# Mutating a minibinder against a PIG-L family deacetylase

The target is a PIG-L family deacetylase, or possibly one domain of it. Its binding site is largely helical, with hydrophobic side chains flanked by polar and charged ones.

Target sequence: MSPSSLESMMGRRILLLSPHADDVAYSIGGIVARLSMRADLRLMTIFGYSGWALPQASCEKSADAISAEREREDRAYCARRWIDYDLLSCPDSFMMGYDKATELSLAATDDPRTEDVVNLIRNAVACRVPQVVLAPCGLGGHVDHQIVRIAADALHHIEVLYYEDVPYSSSLPLPELERQLAVQGLTPAMTADIEVVLESKCEDMWGYRSQTSASTISEMLLHAGRVGTGTARYAERLWRRLN

Starting binder, 65 residues: MTPIEEIIELLEDYAKNPDKALELAESMTDEELDELAKKLEETTKSVWLKAIFEYLVEKVEESRK

Backbone model:
């Protein structure tokens, strides 16, 4: 049965695909906070080999040291939210030497990592036998998010729901984001009220000390607010494939 | 003078009215922003309201450079 509400997801085995350490907490940390201890949650970070951190966290650190710090941040988040954790140490766009313009404009079909990473994700998902996969919609340009989206599209016989990436999808004007979702054949699956867990989500985001700034929190709040309904000031949305 | 409760309501509605929040912060001196930060810390434990305020202060400081 396809989920149409958070209540319908309770009790299920749910796999959360996180392109990088932080993306699940940023994009759907409200949904996660509402499902914590009410569903069987597992988070899989794909691009765990990274040299990227905020300047104050990256000073004179190797990529191995930064990757280890980001893994510790993921594990702390997962421990706080009762989430089982898997890490794939695929090299991210930063490790490929891509500058910001390239990582936001390169199509995943042109990226040399795509075939191998998609196969790794497929095999890892098959080992876990999830009932539901939550995956990034991949809109807003980032090539690493697109690669994970491609892997999610290839999952057959599993219910896949797509979240709105924060940042990246959140940087698009809302009409443009919705137009691109529709062009991609995605239709609304649910809108989750996150106002009651907004404090928890923000605390979880701050736990990613190597990544999160006040600007990160502001971007999350603006997106959650603009997708809110008349009764929920802040929300997160999930989308499904049109069949 | 706008009571602290009205400022908190403006921050709670940040996503609807980010320009109003920024305009309010831009209208304050550095001393007034420091005093508001102290009042906010005394009045609420909210992590996300404090993060919005920190962001607004950062934006104001950038504009004054």
């Amino acid at each position: 049965m396809s989920p149409s509400s958070l209540e319908s997801m309770m009790g299920r085995r749910i796999l959360l695909l996180s392109p990088h350490a932080d993306d699940v907490a940023y994009s759907i940390g409200g949904i996660v906070a509402r499902l914590s201890m009410r569903a069987d949650l597992r988070l899989m970070t794909i691009f765990g080999y990274s040299g990227w951190a905020l300047p104050q966290a990256s000073c004179e650190k190797s990529a191995d040291a930064i990757s280890a710090e980001r893994e510790r941040e993921d594990r702390a988040y997962c421990a706080r939210r009762w989430i089982d954790y898997d890490l794939l140490s695929c090299p991210d766009s930063f490790m490929m030497g891509y500058d910001k313009a390239t990582e936001l404009s390169l199509a995943a079909t042109d990226d040399p990592r795509t075939e191998d990473v998609v196969n790794l994700i497929r095999n890892a998902v098959a080992c876990r036998v999830p009932q539901v996969v939550l995956a990034p919609c991949g809109l807003g340009g980032h090539v690493d998010h697109q690669i994970v989206r491609i892997a999610a599209d290839a999952l057959h016989h599993i219910e896949v729901l797509y979240y709105e990436d924060v940042p990246y999808s959140s940087s698009l004007p809302l009409p443009e984001l919705e137009r691109q979702l529709a062009v991609q054949g995605l239709t609304p699956a649910m809108t989750a009220d996150i106002e009651v867990v907004l404090e928890s989500k923000c605390e979880d985001m701050w736990g990613y000390r190597s990544q999160t700034s006040a600007s990160t929190i502001s971007e999350m709040l603006l997106h959650a607010g603009r997708v809110g309904t008349g009764t929920a000031r802040y929300a997160e949305r999930l989308w499904r494939r049109l069949n | 003078m706008t009571p602290i409760e009205e400022i908190i309501e403006l921050l709670e509605d940040y996503a609807k009215n980010p320009d109003k929040a920024l305009e309010l912060a831009e209208s304050m001196t550095d001393e007034e922003l420091d005093e508001l930060a102290k009042k906010l810390e005394e009045t609420t434990k909210s992590v996300w309201l404090k993060a919005i305020f920190e962001y607004l202060v950062e934006k104001v400081e950038e504009s004054r450079k």

Nothing here is measured experimentally: the structures and all effects on binding are a model's predictions.

The target offers nonpolar surface at L198, C202, W206, A214, I217, L221 and L222, polar groups at E199, E203, S215 and S218, and a loop carrying R233 and Y234. The binder meets it mainly with helices 2 and 4 and the loops preceding them. Positions numbered up to 65 are the binder's, and higher ones the target's. Each trial modifies the running best, initially the starting design, and is compared with it.

## Trial 1: A15→T + P18→G + E54→M

These three mutations bring a large predicted loss. In helix 2, A15 lies against target L222, G225 and Y234, and P18 against L222, while E54 in helix 4 meets A214. The variant has no reliable placement on the target. Threonine may crowd the alanine's space and glycine may loosen the helix, but neither is tested alone.

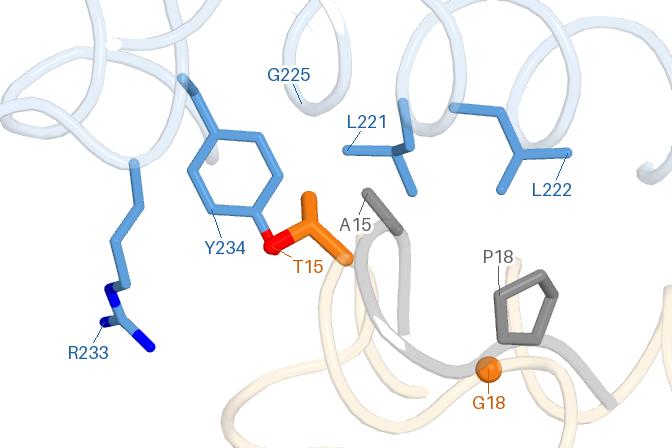
A15→T and P18→G near target L222, G225 and Y234, with old side chains gray, new ones orange and target residues blue. Dashes in these pictures mark polar contacts in a single prediction; the text goes by what most predictions agree on, which may be fewer bonds.

## Trial 2: L11→I

Isoleucine at position 11 comes out ahead in the prediction and enters the running best. Neither side chain at this helix 1 position contacts the target steadily. Elsewhere, the E12 backbone gains a hydrogen bond to target R233, while A15 loses contact with L222 and G225, and W48 with Y234. The benefit is probably indirect, perhaps through altered helix packing.

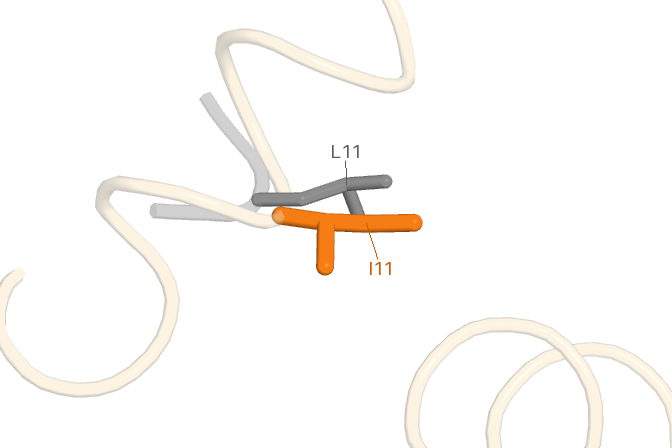
L11→I, with no target residue near enough to draw.

## Trial 3: Y14→N + V47→Y + W48→Y

The triple mutant falls far behind in the prediction. Y14 had hydrogen-bonded to target S218 and touched L222, while V47 and W48, at the start of helix 4, covered the surface around E199 and C202. No dependable complex emerges. Asparagine's shorter reach or the bulk added at position 47 could contribute.

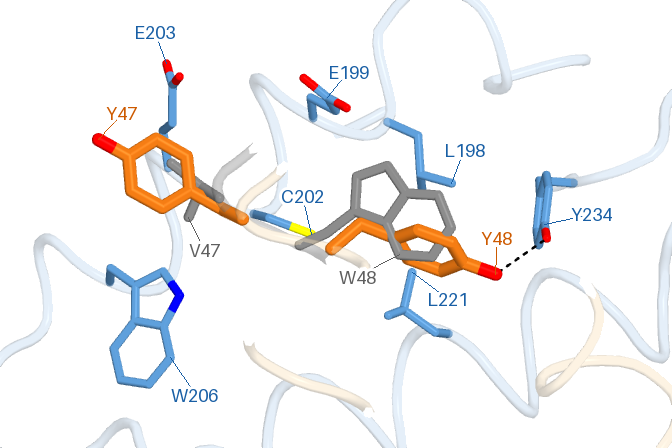
W48→Y and V47→Y beside target L198, E199, C202, E203 and L221.

## Trial 4: E12→D + I52→L + E58→Q

Together, these conservative mutations produce a large predicted loss. E12 had bonded to the target loop through its backbone, I52 rested on I217, S218 and L221, and E58 only grazed A214. The new binding geometry is uncertain. Leucine's different branching may fit poorly, though its effect is not isolated.

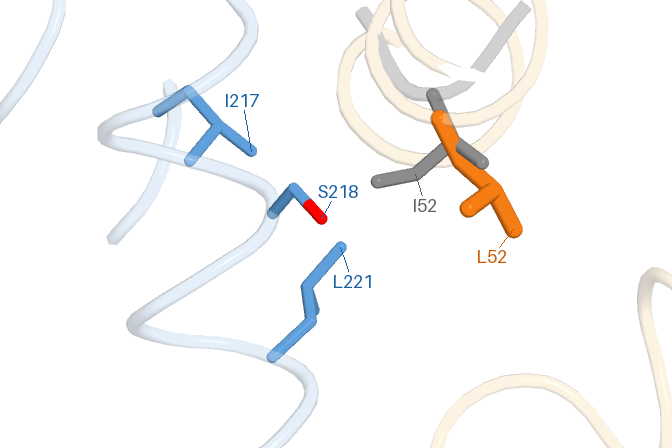
I52→L beside target I217, S218 and L221.

## Trial 5: E54→P

Proline at position 54 comes out far behind in the prediction. The glutamate had leaned on target A214, and the mutant cannot be placed reliably. Proline lacks the backbone NH needed for helical hydrogen bonding, so it probably distorts helix 4, which carries much of the interface.

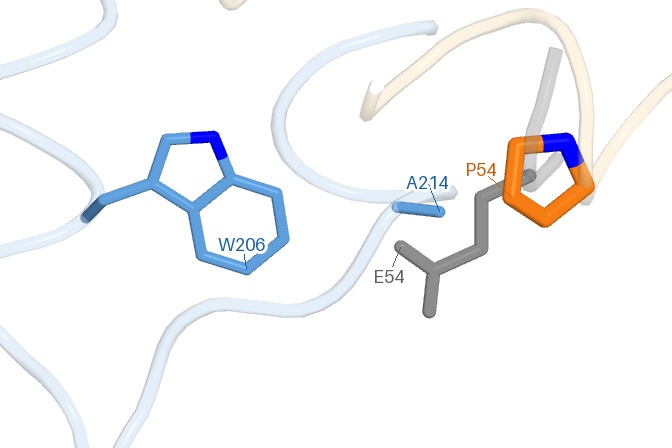
E54→P near target W206 and A214.

## Trial 6: Y14→F + K45→R + S46→A

A large predicted loss follows these mutations. They remove the hydroxyls of Y14 and loop residue S46, the hydrogen-bond partners of target S218 and E199 respectively; K45 had only brushed E199. Losing those bonds is a plausible cause, but there is no trustworthy complex to inspect.

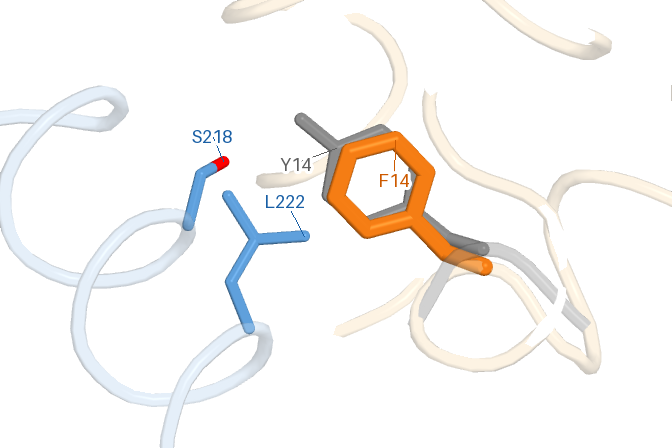
Y14→F beside target S218 and L222.

## Trial 7: T43→V + W48→M + L49→I

This combination yields a predicted gain and becomes the running best. M48 keeps tryptophan's contacts with target L198, C202 and L221, and its backbone hydrogen-bonds to E199. Y14 also now reaches L221. Flexible methionine may fit this hydrophobic patch better than a rigid ring. However, positions 43 and 49, without steady target contact before or after, could help through the binder's fold.

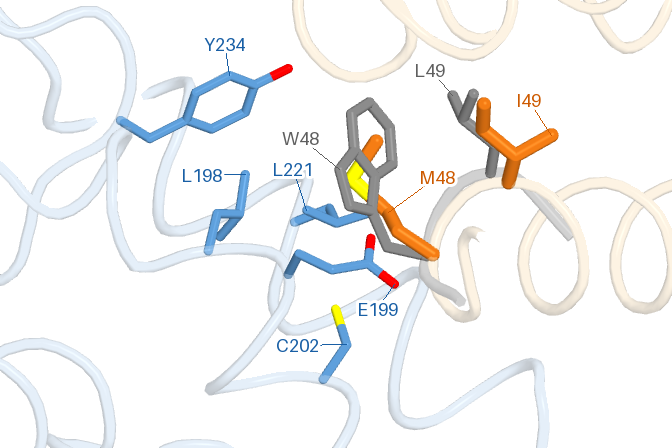
W48→M and L49→I with target L198, E199, C202 and L221.

## Trial 8: Y14→V

Valine at position 14 causes a large predicted loss. Tyrosine had spanned target S218, L221 and L222 and hydrogen-bonded to S218, whereas valine scarcely reaches L222. A51 also loses W206, and I52 loses I217 and S218. A new hydrogen bond from E58 to S215 does not compensate, suggesting that tyrosine helps seat the wider interface.

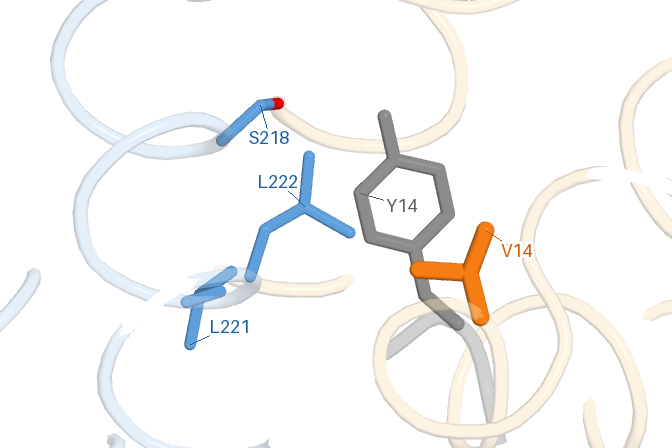
Y14→V beside target S218, L221 and L222.

## Trial 9: V47→T + M48→Y + E61→R

The prediction puts this variant far behind. T47 adds a hydrogen bond to target E199 but gives up valine's contacts with C202, E203 and W206. Y48 covers much the same patch as methionine, and position 61 still has no steady contact. Helix 2 gains contacts, but D13 loses its salt bridge to R233. The lost packing and charge pairing may outweigh the additions.

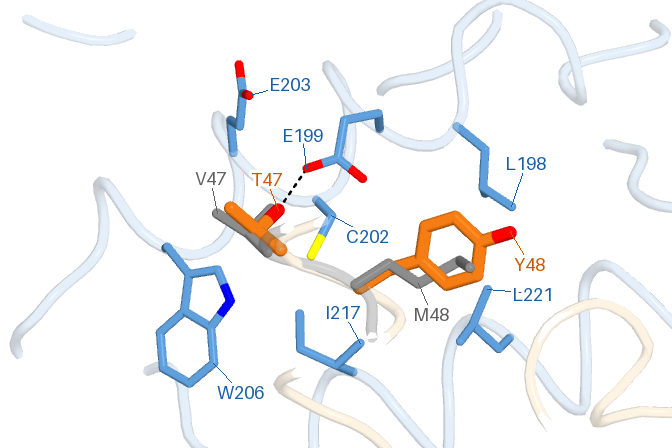
M48→Y and V47→T with target L198, E199, C202, E203, W206 and L221.

## Trial 10: Y55→L

Leucine at position 55 comes out about level in the prediction and is not carried forward. It retains target A214 and S215 but lacks tyrosine's contact with S218. E54 loses A214, while the Y14 and A15 backbones gain hydrogen bonds to Y234. These shifts may offset each other.

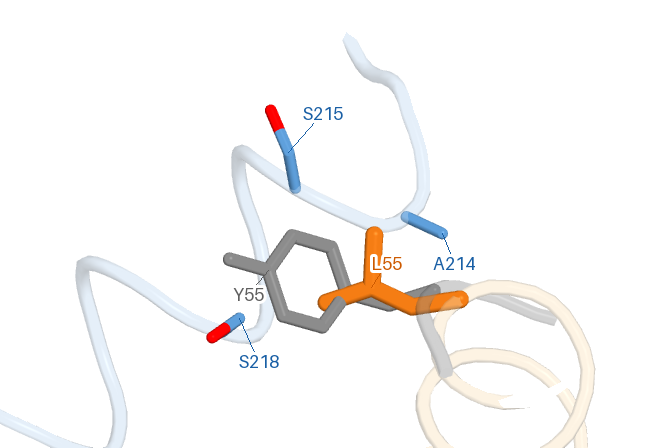
Y55→L beside target A214, S215 and S218.

## Trial 11: E12→D + Y14→K + E54→M

These mutations give a large predicted loss, with no credible bound arrangement. Previously, the E12 backbone bonded to target Y234, E54 touched A214, and Y14 covered S218, L221 and L222. Replacing that ring with a charged lysine beside two leucines is one likely cost.

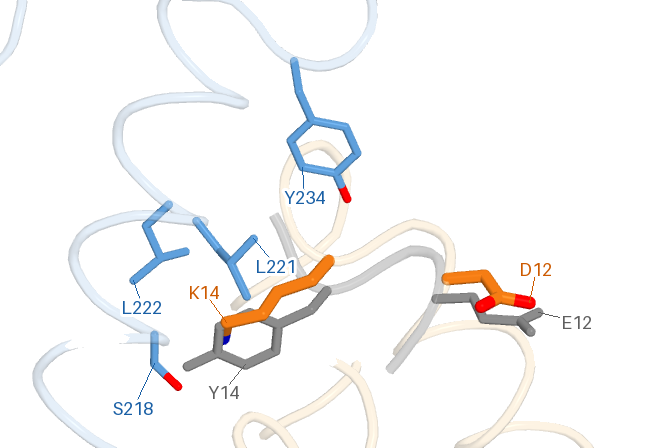
Y14→K and E12→D with target S218, L221, L222 and Y234.

## Trial 12: S46→Y

With tyrosine at position 46, the design drops far behind in the prediction and has no reliable placement. Serine, in the loop before helix 4, had hydrogen-bonded to target E199. Tyrosine also has a hydroxyl, but its ring probably holds it too far out and crowds the junction.

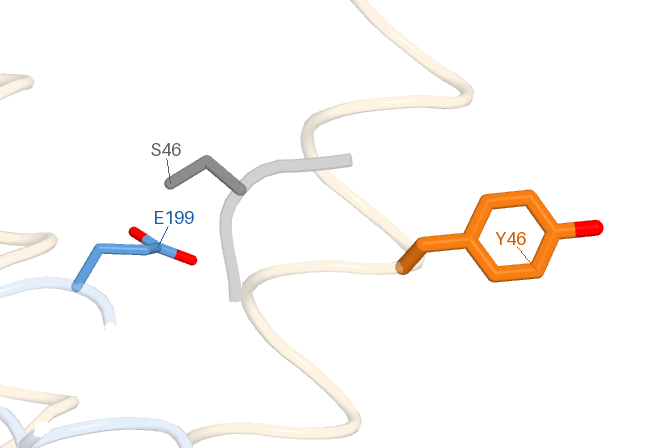
S46→Y near target E199, with the variant laid onto the earlier design's pose.

## Trial 13: A15→E + M48→Y + E54→P

The result of these mutations is a large predicted loss. A15 had touched target Y234, M48 the patch around C202, and E54 A214; their replacements' contacts cannot be assigned. The proline, damaging alone in trial 5, could be sufficient, so little can be inferred about the other two.

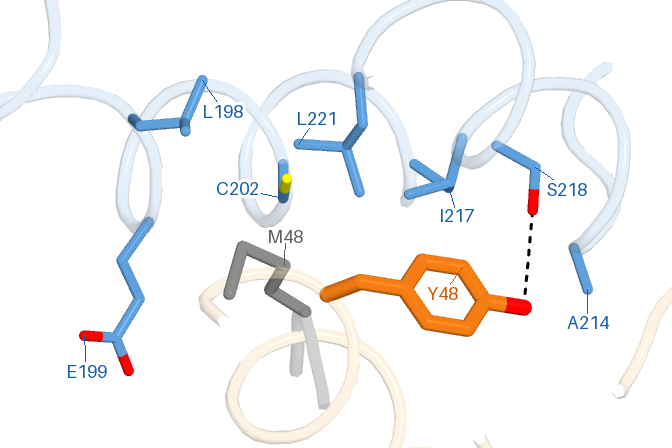
M48→Y beside target L198, E199, C202 and L221.

## Trial 14: E12→R + P18→K + A51→M

This variant comes out ahead in the prediction and takes over as the running best. M51 meets target W206 and I217, as alanine did, and its longer nonpolar chain may fill the space better. K18 preserves the L222 contact. Position 12 loses its backbone bond to Y234, but D13 and the backbones of Y14 and A15 gain hydrogen bonds to that residue. No single mutation can be credited.

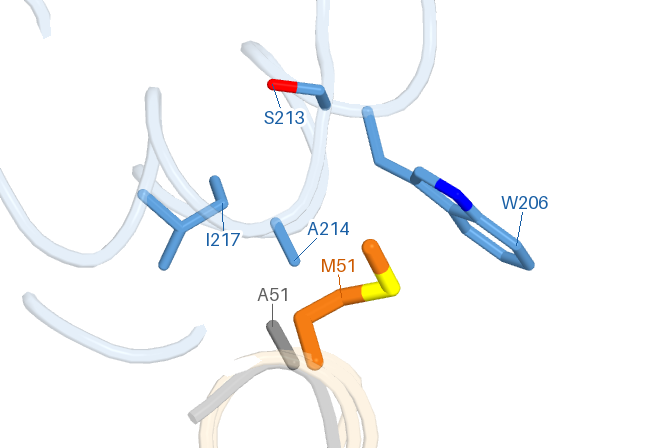
A51→M with target W206, S213, A214 and I217.

## Trial 15: Y14→F

Phenylalanine at position 14 gives a predicted loss. It keeps the ring contacts with target S218, L221 and L222 and the backbone bond to Y234, losing only the hydrogen bond to S218. This points to a contribution from the hydroxyl, while the larger loss with valine suggests that the ring matters too.

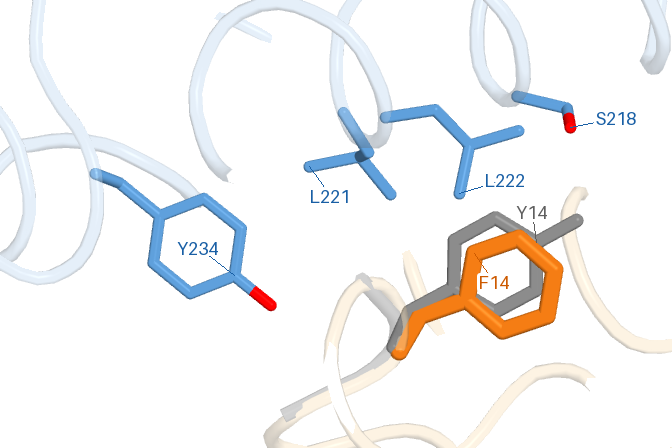
Y14→F with target S218, L221, L222 and Y234.

## Trial 16: D13→E + M51→F + E58→N

This trio lands far behind in the prediction, without a dependable complex. D13 had paired with target R233 and bonded to Y234, M51 lay against W206 and I217, and E58 skimmed A214. Glutamate's extra length could misalign the salt bridge, or phenylalanine could be too rigid for methionine's space.

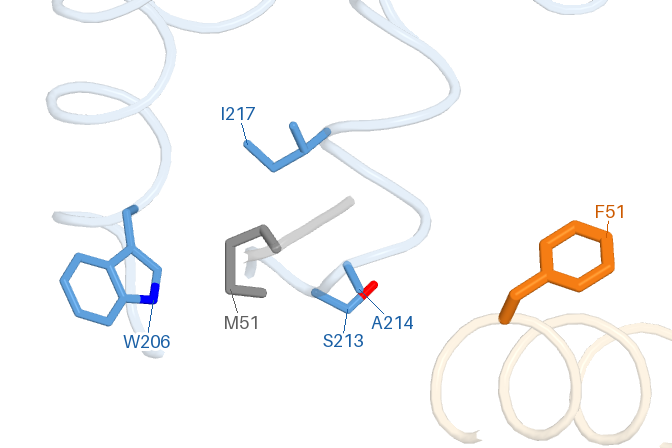
M51→F near target W206 and I217, with the variant laid onto the earlier design's pose.

## Trial 17: Y14→F + K18→R + Y55→I

Combining these mutations brings a large predicted loss and leaves the new contacts uncertain. Y14 had bonded to target S218, K18 touched L222, and Y55 covered A214, S215 and S218. The loss exceeds that of Y14→F alone, implicating at least one companion mutation, perhaps the shorter, β-branched isoleucine.

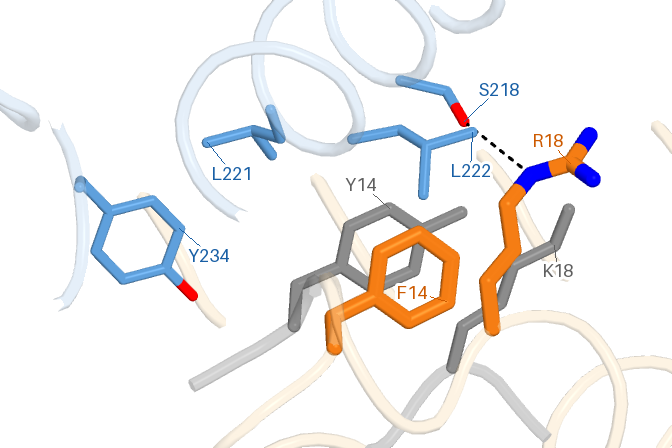
Y14→F and K18→R with target S218, L221, L222 and Y234.

## The resulting design

The best design overall comes from trial 14 and carries L11→I + E12→R + P18→K + T43→V + W48→M + L49→I + A51→M. It comes out far ahead of the start in the prediction, with a confidently modelled interface.

Final sequence: MTPIEEIIELIRDYAKNKDKALELAESMTDEELDELAKKLEEVTKSVMIKMIFEYLVEKVEESRK

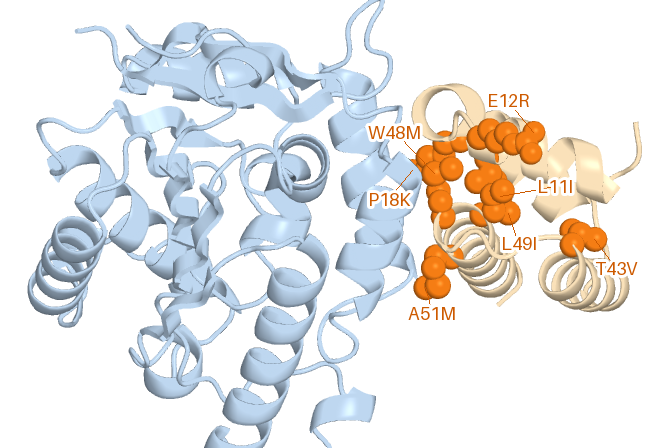
The final complex, with the target pale blue, the binder pale orange and side chains that differ from the start as orange spheres.

## What this target wants from a binder

The predictions favor tyrosine at binder position 14, its ring against target L221 and L222 and its hydroxyl bonded to S218. Beside it, the best model has D13 pairing with R233 and a small A15 against Y234. A compact serine at position 46 is favored for bonding to target E199.

Along helix 4, the favored design presents aliphatic or sulfur-containing side chains, V47, M48, M51 and I52, to target L198, C202, W206, I217 and L221, although this evidence comes from combined mutations. Position 55 accepts tyrosine or leucine about equally.

The predictions argue against proline at position 54, a bulky ring at 46, and removing either the ring or the hydroxyl at 14. More tentatively, they disfavor tyrosine at 47 or 48 and phenylalanine at 51.